# Antibody substitutions against a Leucobacter AsnC family transcriptional regulator

Target sequence: MSEVYVLDATDRRILEQLDVDARMPVAMLAHKLGLARGTVQARIDKMQAADVFRPHSARVKPAAFGRPVAAMVQVELDQHLISEAIQALASVPEVLECFAPAGDTDLLLRVVARDPDDLYRVSEEIRLCPGITRTSTSLFLRQVIPYRVTGMLRE

Starting antibody Fv, numbered sequentially along each chain: VH: EVQLVESGGGLVQPDGSLRLSCAVSGYINIKHHTWNWIRQTPGKGLEWVASVSPRDRTNYNPSVKGRITISRDGSKNTFYLQMNSLRAEDTAVYYCAKMNVIKFRIMFDVWGQGTLVTVSS VL: DIQLTQSPSSLSASVGDRVTITCRASKSLLSDGINELNWYQQKPGRAPKLLIYAASNLYSGVPSRFSGSGSGTHFTLTISSLQPEDFATYYCQQLNLFTSTFGQGTKVEIK

Folding the sequences together gives this model.
Amino acid sequence: MSEVYVLDATDRRILEQLDVDARMPVAMLAHKLGLARGTVQARIDKMQAADVFRPHSARVKPAAFGRPVAAMVQVELDQHLISEAIQALASVPEVLECFAPAGDTDLLLRVVARDPDDLYRVSEEIRLCPGITRTSTSLFLRQVIPYRVTGMLRE
Amino acid sequence: EVQLVESGGGLVQPDGSLRLSCAVSGYINIKHHTWNWIRQTPGKGLEWVASVSPRDRTNYNPSVKGRITISRDGSKNTFYLQMNSLRAEDTAVYYCAKMNVIKFRIMFDVWGQGTLVTVSS
Amino acid sequence: DIQLTQSPSSLSASVGDRVTITCRASKSLLSDGINELNWYQQKPGRAPKLLIYAASNLYSGVPSRFSGSGSGTHFTLTISSLQPEDFATYYCQQLNLFTSTFGQGTKVEIK
């Protein structure tokens, strides 16, 4: 539980260079950063082994799958059917993420769809999953700030 | 109380086919759960083979992909493992197992007794 | 692919001994605050039986002498005072909603 790999300044400098050129050779990374090649390779290996990186597929924008419409779905559950609900929700490919937030909402889903009619279909598929007693869907009109971690790389 | 019983094991020739069944009893709707096959050999221990989840989503161990198909029949409270092009390394005891989620944590809570599949070498 | 390596492969112990088994993963099993690692006990001719889920949670009906600890890539199963019924093979398992891998097992035998 408590043992989470935390990036240090060296890790962040490596990642900044890889944001510029994802295919940058270790030798060039080492040269640009003033580090030994073995040090750079060991840091990359360590980050990979520590589950620092998401899978490559997580970099693909949903719009590239023809699903530019995004929404947030709040879910209320029958507590006796949580196992069934989670298993059913995991089977819906348009559900990208599912969170258990603090407060009155049992689950919070990030969903995507082809268009508003398709969002209605996805929302109905979610609502009909076992154990789901209520849903509330909020369509995103505009992504004001995109997902990114770049601000933390410069810390 | 949920119980799982495997059947359909036996002796089969190399490159042959076999279908295993897992009968599910108890008060449960099998369409709402993820069902798994796990196999066991003396040399390799336990090896997860395949799963079938709600909406018939399936996942397979790469070692068996293309030769093995998992499916279910909700009307019979049964799920299946179809094994084709069988090889000596497929000789194992095959277990079925039920996935459960407790406080968002995932485990196999109920297992069948196992059925032996022997592929004559 | 995730590989799980258990240590030791086998051990001999006496009733009353404290037994510790380790499981090492090739990649972190920590996913959003939850370690996706379970422990099972298996006796010859029988199906595996769940002991510990998510690294440290004792499953209902399992004796309190069993405990699990660890996070990320290193996990342990401890039996605080070995009983005659605890002589078995123990497996760690990585499991999420989509895939699973098992360790090779640790056999605990009577000394």

All structures and binding outcomes here are computed predictions, not measurements.

## The light-chain loops and the heavy-chain contacts around target Q87

Light L97 grazes target I86 and A90, and light F98 grazes target A90. Is predicted binding lower or higher after light L97P/F98V?

Lower, so the starting antibody remains the working design. The mutant cannot be placed reliably on the target. Such faint original contacts hardly explain this, though proline or the smaller valine may alter the shape of CDR-L3.

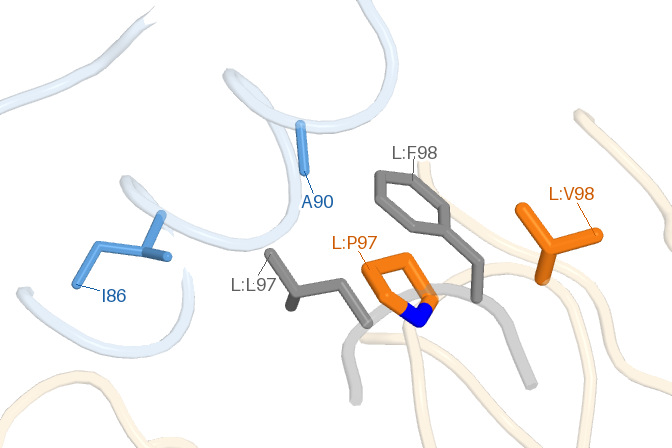
Light L97P/F98V beside target I86 and A90, with old side chains gray, new ones orange and target residues blue. These views use one predicted model apiece and draw its polar contacts as dashes; the discussion ignores those that don't recur across predictions.

Heavy H32 rests against target E84 and P130. Heavy P54 lies against target Q87 and A88, and its backbone hydrogen-bonds to target S91. What happens to binding with heavy H32M/P54Q?

It is predicted to deteriorate sharply, and the pair is dropped. No dependable bound structure emerges. Losing the rigid proline may loosen CDR-H2, but the two effects cannot be separated.

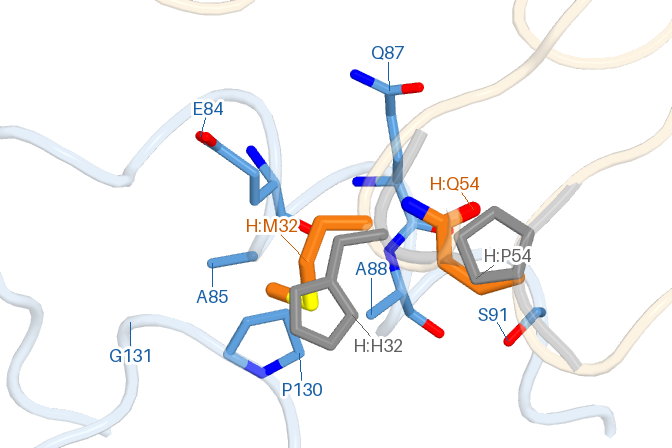
Heavy H32M/P54Q laid onto the earlier design's pose, near target E84, Q87, A88, S91 and P130.

Heavy M99 sits against target Q87, while light S28 only brushes target A49 and D51. Is predicted binding gained or reduced with heavy M99L/light S28Y?

Gained, and both substitutions enter the working design. Heavy L99 keeps its contact with target Q87 and adds a backbone hydrogen bond to it. Light Y28 meets target V4, Y5 and A50, while light S71 touches target S2 and hydrogen-bonds to the backbone of target E3. The broader interface may outweigh a new approach between two negative charges, light D32 and target D51.

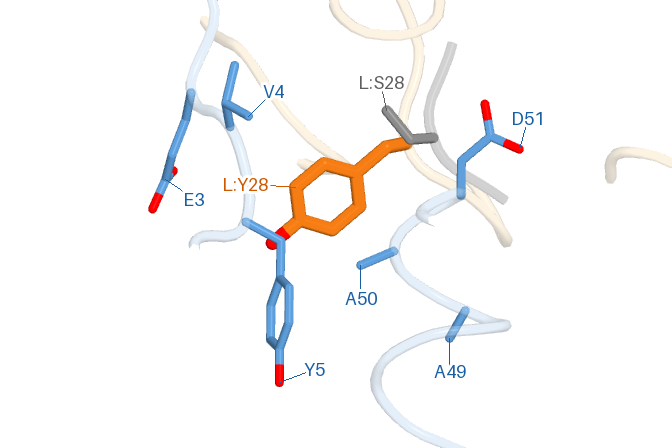
Light S28Y with target V4, Y5, A49, A50 and D51.

## Charged contacts and the patch around target I86

Heavy R55 leans on target S91, hydrogen-bonds to its backbone and forms a salt bridge with target E125. Light D32 lies near target D51. What does heavy R55Y/light D32N do to binding?

Nothing notable: predicted binding holds steady, and the pair is not adopted. Heavy Y55 rests on target A88 and S91, light N32 has no stable contact, and a salt bridge from light K27 to target D51 disappears. New packing and relief from repulsion may offset the lost salt bridges.

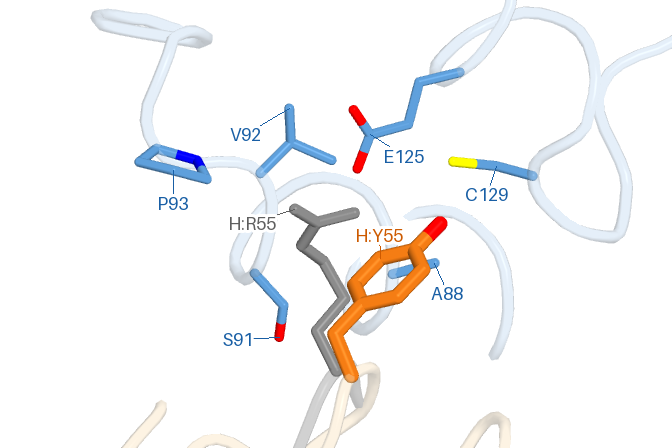
Heavy R55Y with target A88, S91 and E125.

Heavy F104 nestles among target I82, I86, A100 and L107, and light L97 skims target A90. Does the heavy F104Y/light L97I mutant bind more tightly than the working design?

No, it is predicted to bind about as tightly, and is set aside. Heavy Y104 keeps those neighbors except target L107, light I97 brushes target I86 and A90, and light S71 leaves target S2. Both substitutions roughly preserve size, which probably explains the tolerance.

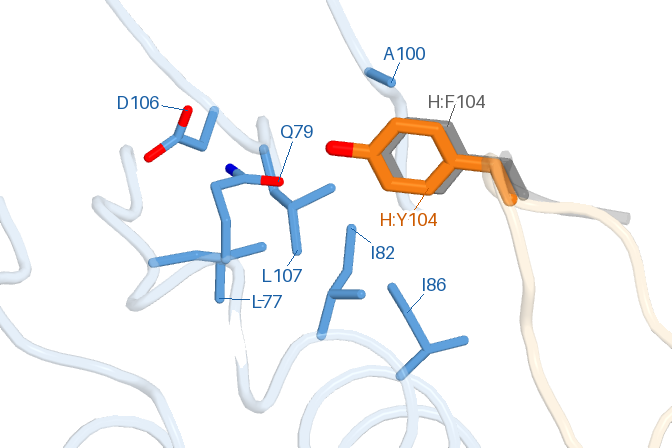
Heavy F104Y with target I82, I86, A100 and L107.

Light Y28 lies across target V4, Y5 and A50. Does light Y28V improve binding, or is it a liability?

It improves predicted binding and is carried forward. Light V28 retains only target A50, but light D32 trades its proximity to target D51 for a salt bridge with target R54. Heavy R57 gains packing and a hydrogen bond at target S91, while light K27 and S71 lose contacts with target D51 and S2, respectively. The smaller side chain may let CDR-L1 settle more favorably, and the ring's extra contacts appear dispensable.

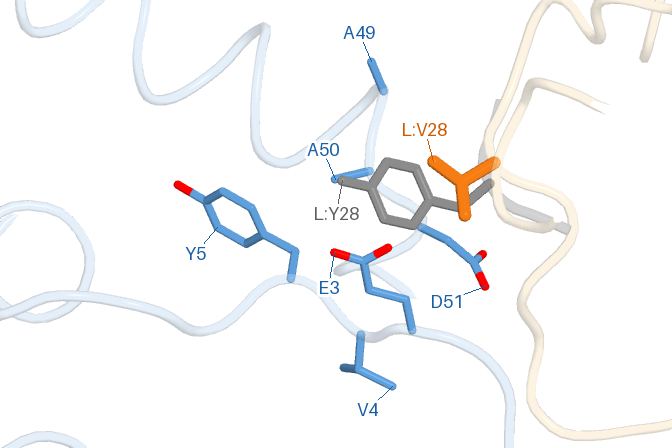
Light Y28V with target V4, Y5, A50 and D51.

Heavy V101 touches target S83 and I86, with a backbone hydrogen bond to the serine. Light L97 still skims target A90. Is predicted binding lower or higher after heavy V101L/light L97Y?

Much lower, so neither is kept. Heavy L101 makes the same contacts and light Y97 presses against target A90, while light D32 loses its salt bridge to target R54. The local contacts do not explain so large a drop, though either bulkier residue might shift how the antibody sits.

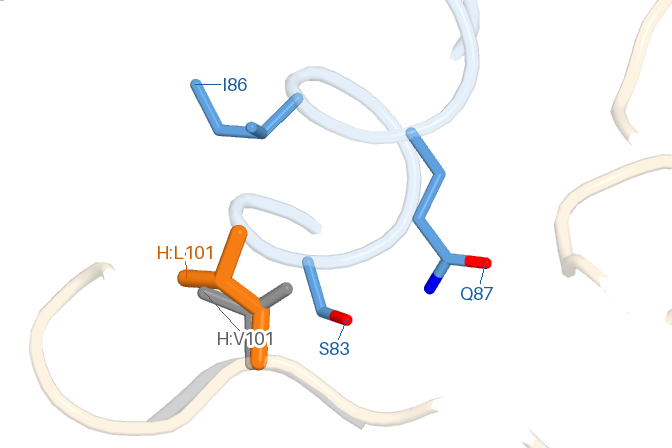
Heavy V101L with target S83, I86 and Q87.

Heavy P54 contacts target Q87, A88 and S91, and light D32 pairs with target R54. What happens to binding when the antibody carries heavy P54W/light D32Q?

It is expected to deteriorate, and the working design stands. Heavy W54 keeps target A88 and the backbone bond to target S91, but leaves target Q87 and reaches C129 and P130. Light Q32 merely grazes target R54. Losing the salt bridge, the proline's compact fit or both may cost more than the new packing returns.

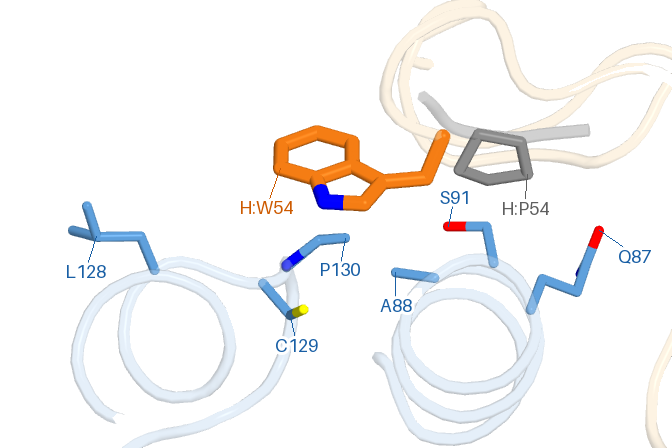
Heavy P54W with target Q87, A88, S91, C129 and P130.

Heavy F104 covers the hydrophobic patch of target I82, I86, A100 and L107, while light F98 just reaches target A90. Is predicted binding gained or reduced with heavy F104V/light F98M?

Greatly reduced, and the pair is discarded. Heavy V104 reaches only target I86, and light M98 has no lasting contact. Heavy P54 loses its bond to target S91, and light D32 moves from target R54 back toward D51, although light K27 regains its salt bridge. Valine is probably too small for the patch, but the light-chain substitution may contribute.

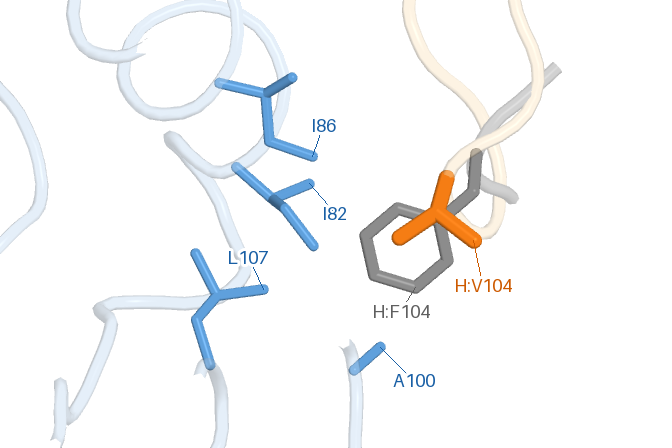
Heavy F104V with target I82, I86, A100 and L107.

Heavy F104 therefore still occupies that patch. What does heavy F104Y alone do to binding?

Nothing notable: computed binding stays level, and phenylalanine is retained. Tyrosine contacts target I82, I86, A100 and L107, while heavy P54 loses its bond to target S91. The aromatic ring seems to do the work, with no evident benefit from the hydroxyl.

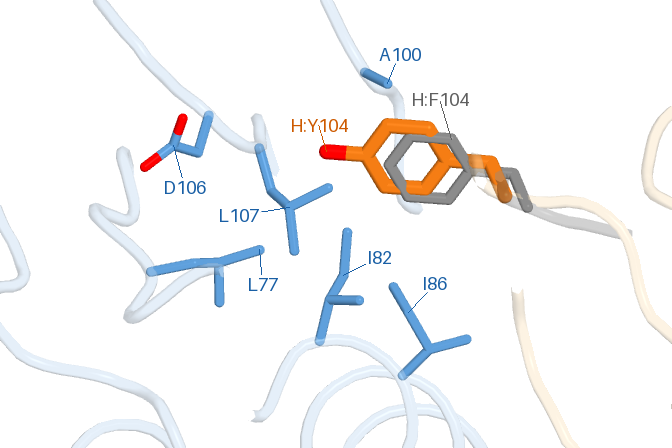
Heavy F104Y among target L77, I82, I86, A100, D106 and L107.

## The heavy-chain loops along target S83 to S91

Heavy R55 contacts target S91 and pairs with target E125, close to the positive target R121. Heavy N100 hydrogen-bonds to target S83. Does the heavy R55E/N100L mutant bind more tightly than the working design?

No, it is predicted to bind far less tightly, and is dropped. Its position on the target is uncertain. Glutamate could repel target E125, and leucine's side chain cannot hydrogen-bond to target S83, so either may be responsible.

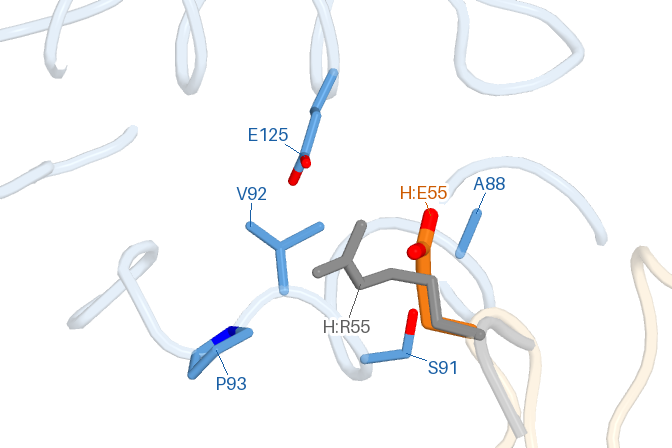
Heavy R55E laid onto the earlier design's pose, near target S91 and E125.

Heavy Y27 has no consistent target contact, and heavy H33 rests on target E84. Does heavy Y27N/H33N improve binding, or is it a liability?

It improves modelled binding, and both join the working design. Heavy N33 hydrogen-bonds to target Q87, heavy N27 still lacks a stable contact, and heavy P54 loses its bond to target S91. Pairing the asparagine and glutamine amides plausibly helps, though heavy N27 could act indirectly through loop shape.

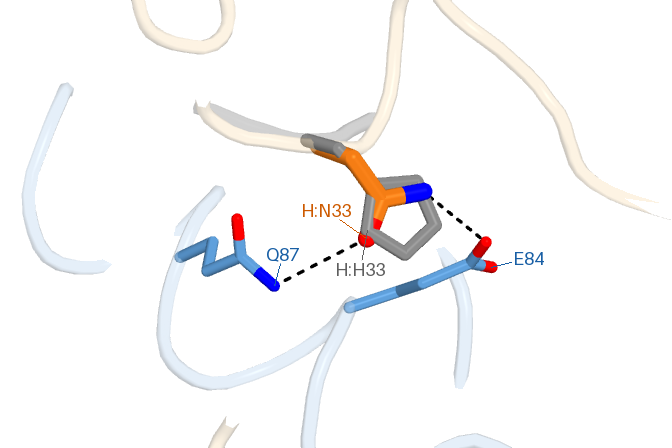
Heavy H33N with target E84 and Q87.

Heavy H32 sits against target E84 and P130, and heavy R55 now simply rests on target S91. Is predicted binding lower or higher after heavy H32N/R55P?

Lower, so the working design is unchanged. Heavy N32 keeps the same partners, while heavy P55 scarcely reaches target S91. Hydrogen bonds appear from heavy P54 to target S91 and from light S31 to target D51. Consecutive prolines may strain CDR-H2, or asparagine may fit less well than the histidine ring.

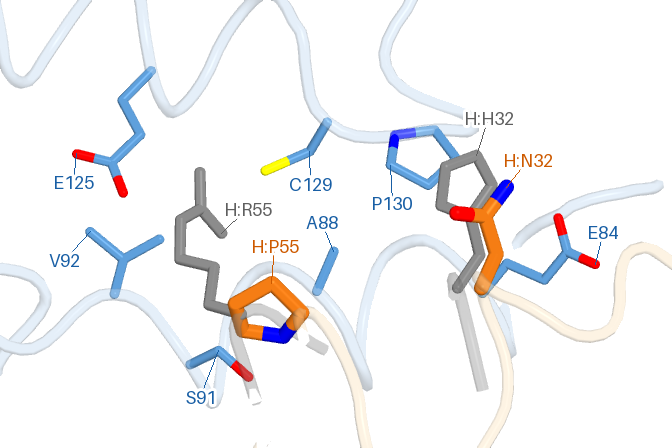
Heavy H32N/R55P with target E84, S91, E125 and P130.

Heavy H32 still meets target E84 and P130, while heavy R57 only brushes target S91. What happens to binding with heavy H32M/R57G?

It is predicted to deteriorate, and neither substitution is kept. Heavy M32 has the same neighbors, heavy G57 makes no stable contact, and heavy P54 regains its bond to target S91. These contacts explain little, but glycine may loosen the loop, or histidine's shape may matter.

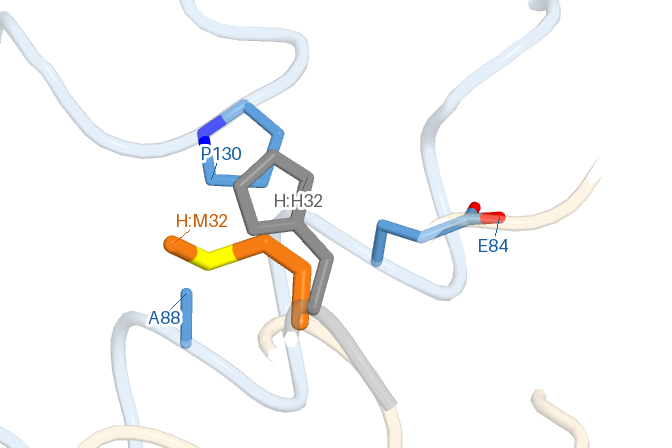
Heavy H32M with target E84, A88 and P130.

## The whole interface

The best design carries heavy Y27N/H33N/M99L and light S28V. It is predicted to bind far better than the starting antibody, with moderate confidence in the modelled interface.

Its sequence: VH: EVQLVESGGGLVQPDGSLRLSCAVSGNINIKHNTWNWIRQTPGKGLEWVASVSPRDRTNYNPSVKGRITISRDGSKNTFYLQMNSLRAEDTAVYYCAKLNVIKFRIMFDVWGQGTLVTVSS VL: DIQLTQSPSSLSASVGDRVTITCRASKVLLSDGINELNWYQQKPGRAPKLLIYAASNLYSGVPSRFSGSGSGTHFTLTISSLQPEDFATYYCQQLNLFTSTFGQGTKVEIK

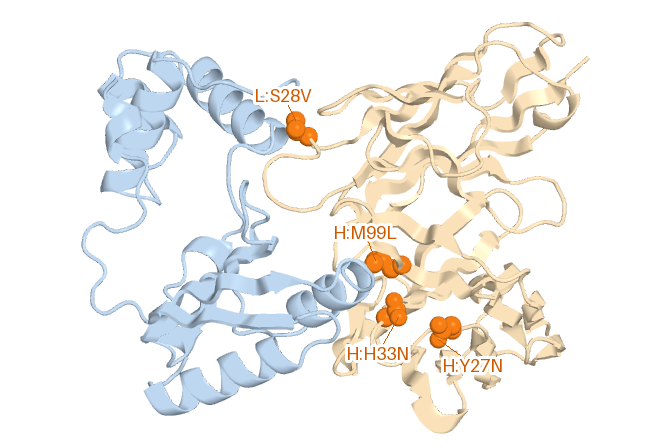
The final complex, with the target pale blue, the antibody pale orange and side chains that differ from the start as orange spheres.

The predictions favor an aromatic ring at heavy 104, phenylalanine or tyrosine, over target I82, I86, A100 and L107. They also favor small polar partners along the target helix: heavy N33 and T34 for target Q87, and heavy N100, helped by the heavy V101 backbone, for target S83. Heavy H32, P54, L99 and V101 supply the surrounding packing, and heavy R55 rests on target S91.

On the light chain, compact valine is preferred to tyrosine at position 28, beside target A50. Light S31, S71 and L97 add contacts with target D51, E3 and A90, respectively. Salt bridges look less dependable, since light D32 ends up near target D51 again.

The predictions argue against shrinking heavy F104, replacing heavy H32 or P54, adding bulk at heavy 101 and light 97, and combining an acidic heavy 55 with a nonpolar heavy 100. New prolines at heavy 55 or light 97 and glycine at heavy 57 also accompany losses. All these cautions come from paired substitutions, so the cost of each alone remains uncertain.